# Shaping an antibody against NrdH-redoxin

Let's begin with the surface our antibody covers on NrdH-redoxin, here from a bacterium of the FCB group. It spans helices, a strand and loops, mixing hydrophobic side chains with charged ones.

Here is the target: MKKVTIYSKPDCHLCDIAKERVLNVQKRVPFELEMVDIRGTQVLFDRYCEKIPVVAIDEQEIFVYRVSEKVLEKKLQE

And here is the starting antibody Fv: VH: EVQLVESGGGLVQPGKSLKLSCEASGFTFDEYAMHWVRQAPGRGLESVAYIYKDGSYIKYADAVKGRFTVSRDNAKNLLFLQMNILKSEDTAMYYCAREVDTSYYWGQGTMVTVSS VL: DIQMTQSPSSLPASLGDRVTINCQASQDIRLNLNWYQQKPGKAPKLLIYYANYLEDGVPSRFSGSGSGRDSSFTISSLESEDIGSYYCQQRMALPVTFGPGTKLEIK

Predicted structure:
């Protein structure tokens, strides 16, 4: 089972939108969802502080800022 | 059938204001983010404004920040663009566009001409 | 705003030619790039999304490639119905931004 990770932080409108779109895909395609708060470590903060949300499948970054449900679904089925 | 009909365009002098409307039908309007996109005669497409489905998140192109305001009335299925301090560079066909996942549904456009 | 450029701005070509249009972004947009065809007086039509996925119903002679800041669009064998203007668009950051367009003409 693939894992989708959303790198985010609180008070982020684009992060909320991205999560909604990812959850919509989860209704149709099974995957494990992990929410990661980038404030949790300096490594995450340094990597993502200016690029959230980031959506990854099995640690491969697929989207920055905005998510396509159609593309996410295709990537999950590859 | 999805329909988007823009109105409110016309000839206006520089420095004046104009308000565009876009009436939506054939879909659940409050479920979609909307864009305003313009195209000057013989020129390319230029994004103007974005507004999220509930109006909670808005972005403008740099060229129009501080002069244009996008808004929506989800109860009436209307999208608006208030254009203040119009410049000749704002002369274009203005389209409203419903954002779909990978593309858009486009309106027919309304022409705005800014000339003295 | 992310600036987009395209080359060439005008492209005269013969039927059957392989045609390539280039697009460049002012910053890394990864694969978040669409290609559109626009005919005079018509709305833009999506051809390619996410840099290289073909939209349903679009002929297979159209393709896209590239990532990051540099992307390209190819028509493998030009047909008369392909005349029109072509635009790239980044969809990563808001506001979304378009390239200035390439006018494709039969010479």
């Amino acid at each position: 089972m693939k894992k989708v990770t959303i790198y985010s932080k609180p008070d982020c409108h684009l992060c909320d939108i991205a999560k909604e779109r990812v959850l919509n895909v989860q209704k149709r395609v099974p995957f494990e969802l992990e929410m990661v708060d980038i404030r949790g470590t300096q490594v995450l903060f340094d990597r993502y502080c200016e690029k959230i949300p980031v959506v990854a499948i099995d640690e491969q970054e697929i989207f920055v800022y905005r998510v396509s449900e159609k593309v996410l679904e295709k990537k999950l089925q590859e | 059938e999805v329909q988007l009909v823009e109105s409110g365009g016309g000839l206006v002098q520089p420095g004046k204001s104009l308000k565009l409307s876009c009436e939506a039908s054939g879909f659940t309007f409050d479920e979609y983010a909307m864009h305003w996109v313009r195209q000057a005669p013989g020129r390319g497409l230029e994004s103007v404004a974005y507004i999220y489905k509930d109006g909670s998140y808005i972005k403008y192109a740099d060229a129009v920040k501080g002069r244009f305001t996008v808004s929506r009335d989800n109860a009436k299925n209307l999208l608006f663009l208030q254009m203040n301090i119009l410049k000749s560079e704002d002369t274009a066909m203005y389209y409203c566009a419903r954002e779909v996942d990978t593309s858009y549904y486009w309106g027919q456009g309304t022409m705005v001409t800014v000339s003295s | 705003d992310i600036q987009m450029t395209q080359s060439p701005s005008s492209l005269p070509a013969s039927l059957g030619d392989r045609v390539t249009i280039n697009c460049q972004a002012s910053q890394d947009i990864r694969l978040n790039l669409n290609w559109y065809q626009q005919k005079p007086g018509k709305a833009p039509k999506l051809l390619i999304y996410y840099a290289n996925y073909l939209e349903d119903g679009v002929p297979s002679r159209f393709s896209g490639s590239g990532s990051g800041r540099d992307s390209s669009f190819t028509i493998s064998s030009l047909e008369s119905e392909d005349i029109g203007s072509y635009y790239c668009q980044q969809r990563m950051a808001l506001p979304v931004t378009f390239g200035p367009g390439t006018k494709l003409e039969i010479k």

Every structure and binding effect you will meet is a computed prediction, not a measurement. Numbering runs sequentially along each chain. Antibody residues are labelled heavy-chain or light-chain, and unlabelled residues are the target's.

On one side, the heavy chain meets His13, Leu14, Ile17, Glu20 and Arg21. On the other, the light chain lies along Phe63 to Arg66 and reaches Lys70 and Val71. We compare each variant with the best design so far.

## 1. Light-chain Arg30Tyr

This CDR-L1 arginine packs on Val64 and forms a salt bridge with Glu61, but also sits near the positive Lys51. In the presence of Arg30Tyr, predicted binding is enhanced, so we keep it.

The tyrosine lies against Val64 and Tyr65. Shedding a charge beside Lys51 probably outweighs losing the salt bridge. The pose also shifts: light-chain Asn32 engages Val64 and Arg66, while heavy-chain contacts with Leu14, Ile17 and Arg66 drop away.

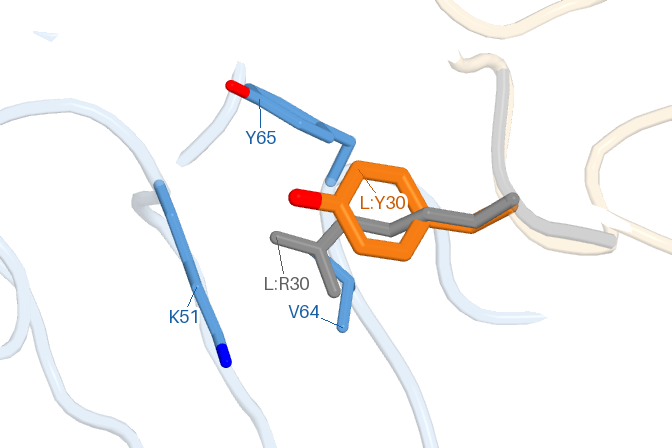
Light-chain Arg30Tyr near Lys51, Val64 and Tyr65, with the old side chain gray (overlaid on the new pose), the new one orange and target residues blue. Here and below, any dashes link polar atoms that lie close in one sampled model; only those that persist from model to model count as bonds in the text.

## 2. Heavy-chain Tyr57Phe + light-chain Tyr50Glu

Heavy-chain Tyr57, in CDR-H2, rests on His13. Light-chain Tyr50, in CDR-L2, touches Phe63 and Val71 and hydrogen-bonds to the Ile62 backbone. With this pair, predicted binding goes down sharply, and we discard both.

The phenylalanine still meets His13. The glutamate touches Ser68 and Val71 but loses Phe63 and the hydrogen bond. A charge on this hydrophobic patch is the likelier culprit, though neither substitution is tried alone.

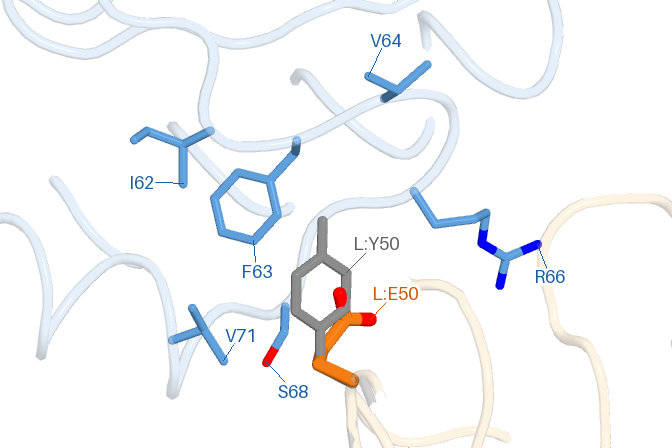
Light-chain Tyr50Glu with Ile62, Phe63, Ser68 and Val71.

## 3. Heavy-chain Tyr57Val

Now the tyrosine on His13 changes alone. With Tyr57Val, predicted affinity stays about where it was, so the tyrosine remains.

Valine also reaches His13, suggesting that this contact needs no ring.

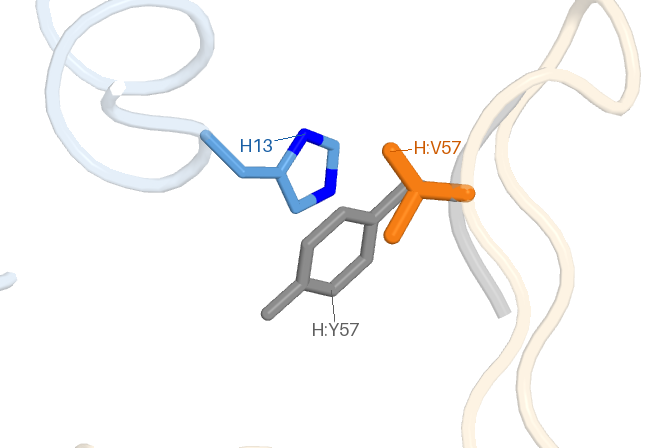
Heavy-chain Tyr57Val beside His13.

## 4. Light-chain Tyr30Leu

We return to the tyrosine lying against Val64 and Tyr65. Tyr30Leu gives predicted parity, and we stay with tyrosine.

Leucine settles on Phe63 instead. Light-chain Asn32 loses its contacts, and the heavy chain recovers those it lost earlier. Since both arrangements fare alike, the advantage over arginine plausibly comes from having an uncharged, hydrophobic side chain here.

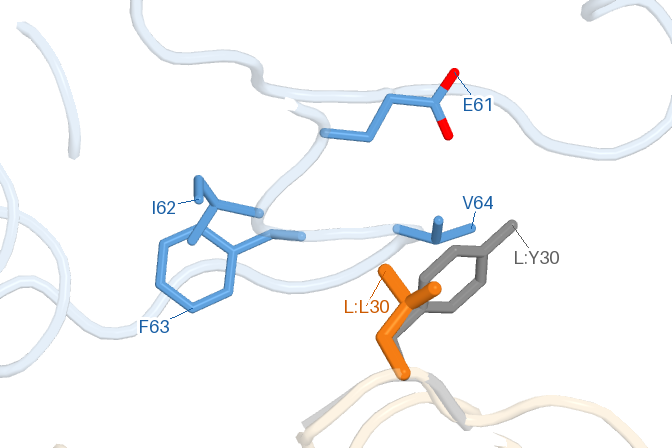
Light-chain Tyr30Leu near Glu61, Phe63 and Val64, with the old binder overlaid on the new pose.

## 5. Heavy-chain Val100Glu + light-chain Tyr50Phe

Heavy-chain Val100, in CDR-H3, only grazes Arg21, while light-chain Tyr50 contacts Ile62, Phe63 and Val71. If this pair is tested, it should come out ahead of the best design so far. We carry both forward.

The phenylalanine gives up the hydrogen bond but spreads across Phe63, Arg66, Val67, Ser68 and Val71. The glutamate hardly meets Arg21, though its charge may suit this positive neighborhood. Either could be responsible.

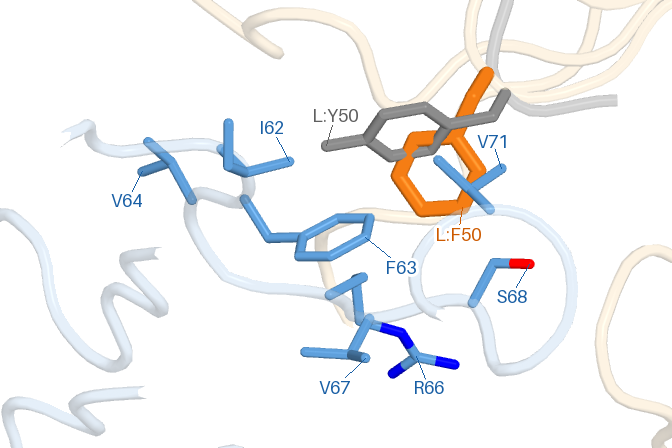
Light-chain Tyr50Phe with Ile62, Phe63, Arg66, Val67, Ser68 and Val71.

## 6. Light-chain Ala93Thr

This CDR-L3 alanine has no lasting contact with the target. Ala93Thr shows essentially no change in computed affinity, and we leave it behind.

Threonine merely brushes Arg66, probably too lightly to matter. A new hydrogen bond from light-chain Tyr49 to Lys74 brings no evident benefit.

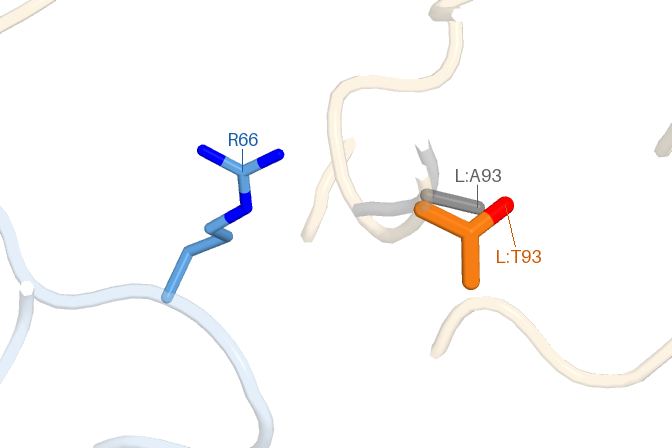
Light-chain Ala93Thr beside Arg66.

## 7. Light-chain Leu94His

Next door, the leucine skims His13, Leu14 and Arg66. In the presence of Leu94His, modelled binding appears unaffected, so leucine stays.

Histidine does hydrogen-bond to Arg66. Such a bond replaces bonds to water, which may be why it earns so little.

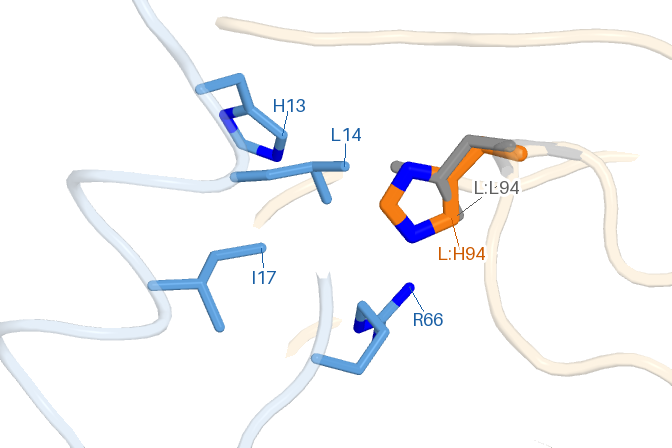
Light-chain Leu94His with His13, Leu14, Ile17 and Arg66.

## 8. Heavy-chain Tyr50Met + light-chain Asp56Glu

This is the other Tyr50, in the heavy chain's CDR-H2, which both leans on His13 and hydrogen-bonds to it. Light-chain Asp56 scarcely reaches Lys70. With these two, predicted binding goes down a long way, and neither is kept.

Neither new residue holds a steady contact. Methionine has no ring or hydroxyl to offer His13, so I suspect that loss, although the pairing prevents a firm assignment.

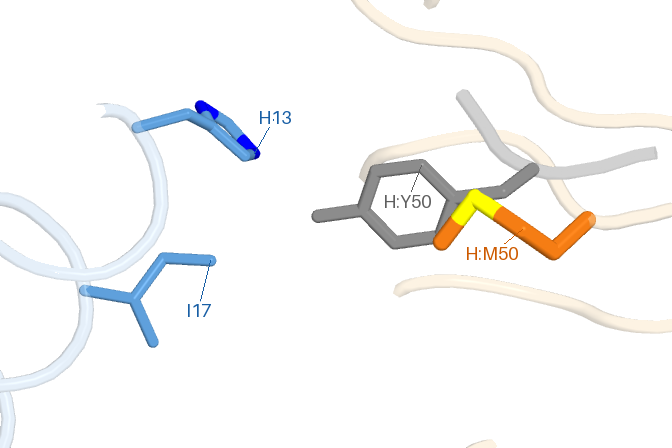
Heavy-chain Tyr50Met near His13 and Ile17.

## 9. Heavy-chain Tyr57His

Here again is the neighboring tyrosine that rests on His13. With Tyr57His, expected affinity holds about steady, and we retain tyrosine.

Histidine makes the same contact, so this position seems to accept a smaller, polar ring too.

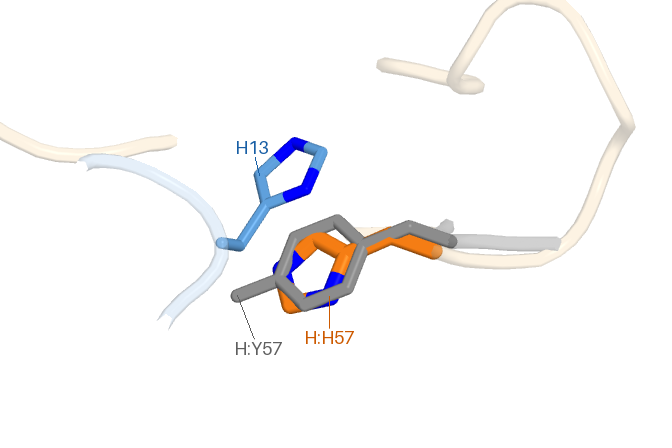
Heavy-chain Tyr57His beside His13.

## 10. Heavy-chain Tyr57Val + light-chain Phe50Tyr

Heavy-chain Tyr57 touches His13, and light-chain Phe50 covers Phe63, Val71 and Arg66 through Ser68. The pair yields predicted parity and is not adopted.

Valine keeps His13. The restored tyrosine regains the Ile62 backbone bond but packs only on Phe63 and Val71, while light-chain Asp56 gains a salt bridge with Lys70. Apparently either ring serves, which cautions us against crediting variant 5 to phenylalanine alone.

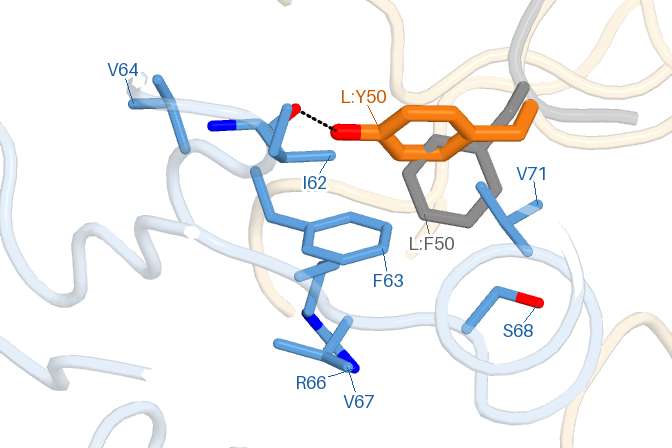
Light-chain Phe50Tyr with Ile62, Phe63, Arg66 and Val71.

## 11. Light-chain Tyr49Met

This framework tyrosine lies against Lys70 and Val71. If Tyr49Met is tested, it should fall behind the best design so far, so we drop it.

Methionine makes only glancing contact with both, and a new salt bridge from light-chain Asp56 to Lys74 does not compensate. A broad ring probably covers the valine and the lysine's hydrocarbon stem better than a flexible chain can.

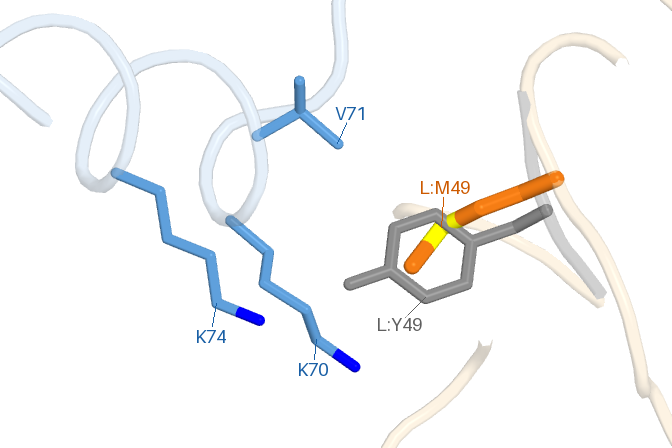
Light-chain Tyr49Met with Lys70, Val71 and Lys74.

## 12. Heavy-chain Tyr57Val

The tyrosine on His13 becomes valine again, now alone in the updated design. Tyr57Val shows no real change in predicted affinity, and tyrosine stays.

The His13 contact survives, reinforcing the impression of a tolerant position.

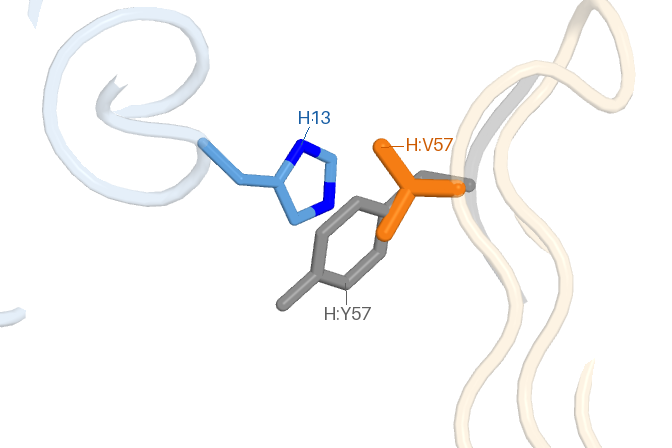
Heavy-chain Tyr57Val next to His13.

## 13. Light-chain Met92Ala

This CDR-L3 methionine sits against Tyr65. In the presence of Met92Ala, binding is predicted to be enhanced, and we keep the substitution.

Alanine still touches Tyr65, while light-chain Tyr53 loses Lys74. The contacts don't explain the gain. Perhaps a short side chain makes the same contact with less flexibility to surrender.

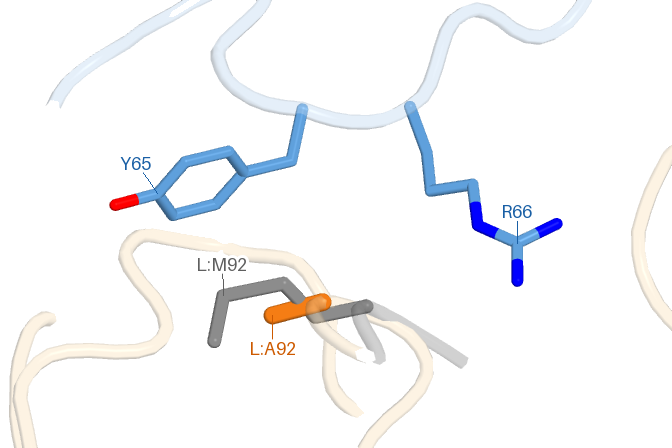
Light-chain Met92Ala near Tyr65 and Arg66.

## 14. Light-chain Tyr49Leu + Phe50Ser

Together, these adjacent rings cover Phe63, Arg66 through Ser68, Lys70 and Val71. With both replaced, computed binding goes down, and we set the variant aside.

Leucine just grazes Ser68 and Val71, and serine only Val71. New contacts elsewhere, including a hydrogen bond from light-chain Tyr53 to Lys75, do not make up the difference. Lost aromatic packing is the likely cause, though we cannot divide the blame.

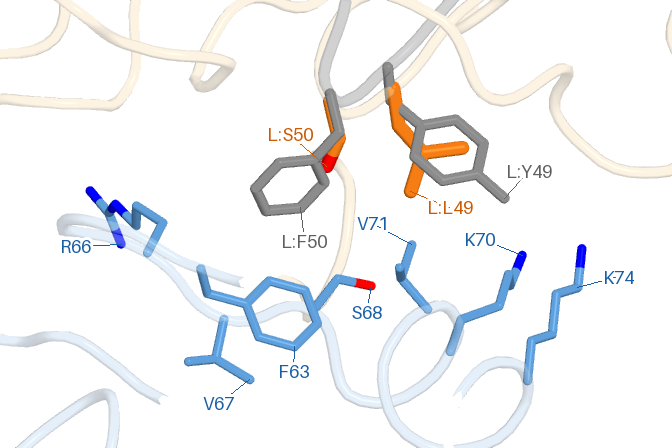
Light-chain Tyr49Leu + Phe50Ser with Phe63, Arg66, Ser68, Lys70 and Val71.

## 15. Light-chain Asn32Trp

This CDR-L1 asparagine hydrogen-bonds to the Val64 backbone and packs on Arg66. With Asn32Trp, predicted affinity falls, so asparagine remains.

Tryptophan keeps that bond and touches Phe63 and Tyr65 through Ser68. But Arg66 loses its salt bridge with heavy-chain Glu99 and its contact with light-chain Phe50, and heavy-chain Tyr50 stops packing on His13. The bulky ring seems to win its contacts at other residues' expense.

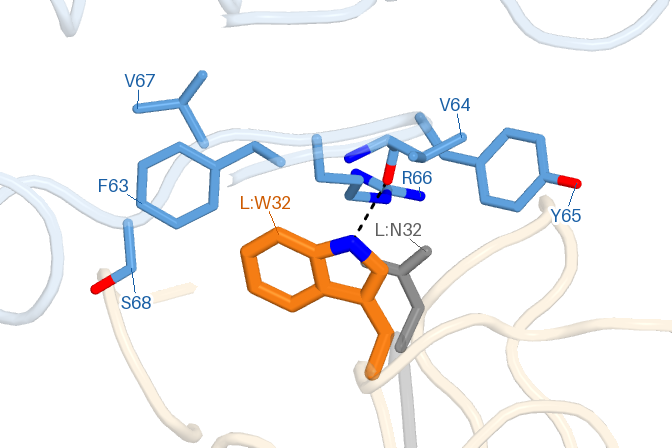
Light-chain Asn32Trp with Phe63, Val64, Tyr65, Arg66, Val67 and Ser68.

## What this target wants

The best design overall is variant 13, carrying heavy-chain Val100Glu and light-chain Arg30Tyr + Tyr50Phe + Met92Ala. Its modelled interface is confident, and it is predicted to bind far better than the start.

Here is its sequence: VH: EVQLVESGGGLVQPGKSLKLSCEASGFTFDEYAMHWVRQAPGRGLESVAYIYKDGSYIKYADAVKGRFTVSRDNAKNLLFLQMNILKSEDTAMYYCAREEDTSYYWGQGTMVTVSS VL: DIQMTQSPSSLPASLGDRVTINCQASQDIYLNLNWYQQKPGKAPKLLIYFANYLEDGVPSRFSGSGSGRDSSFTISSLESEDIGSYYCQQRAALPVTFGPGTKLEIK

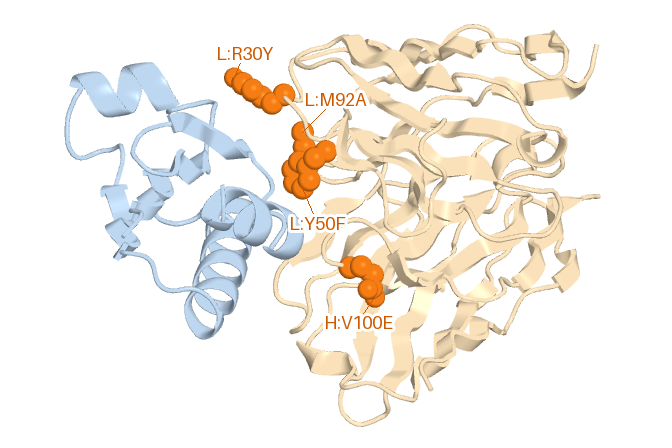
The whole final complex, with the target pale blue, the binder pale orange and side chains that differ from the start as orange spheres.

So what do the predictions favor? First, aromatic rings at light-chain 49 and 50, covering Phe63, Lys70 and Val71; tyrosine or phenylalanine serves at 50. Along Val64 to Arg66, they favor an uncharged, hydrophobic residue at light-chain 30, a compact asparagine at 32 and alanine at 92. At His13, heavy-chain Tyr50 looks worth preserving, while heavy-chain 57 and light-chain 93 and 94 tolerate the substitutions tried alone.

Complementary charges complete the modelled interface, though these positions were never varied. Heavy-chain Glu99 pairs with Arg21 and Arg66, heavy-chain Asp101 with Arg21, heavy-chain Lys53 with Glu20, and light-chain Glu55 with Lys70. Heavy-chain Glu100 fits that pattern, but its own contribution is unresolved.

The predictions argue against a positive charge beside Lys51, stripping the rings from the Phe63 and Val71 patch or putting a charge on it, and crowding Arg66. Extra contacts can count for little when they displace existing ones.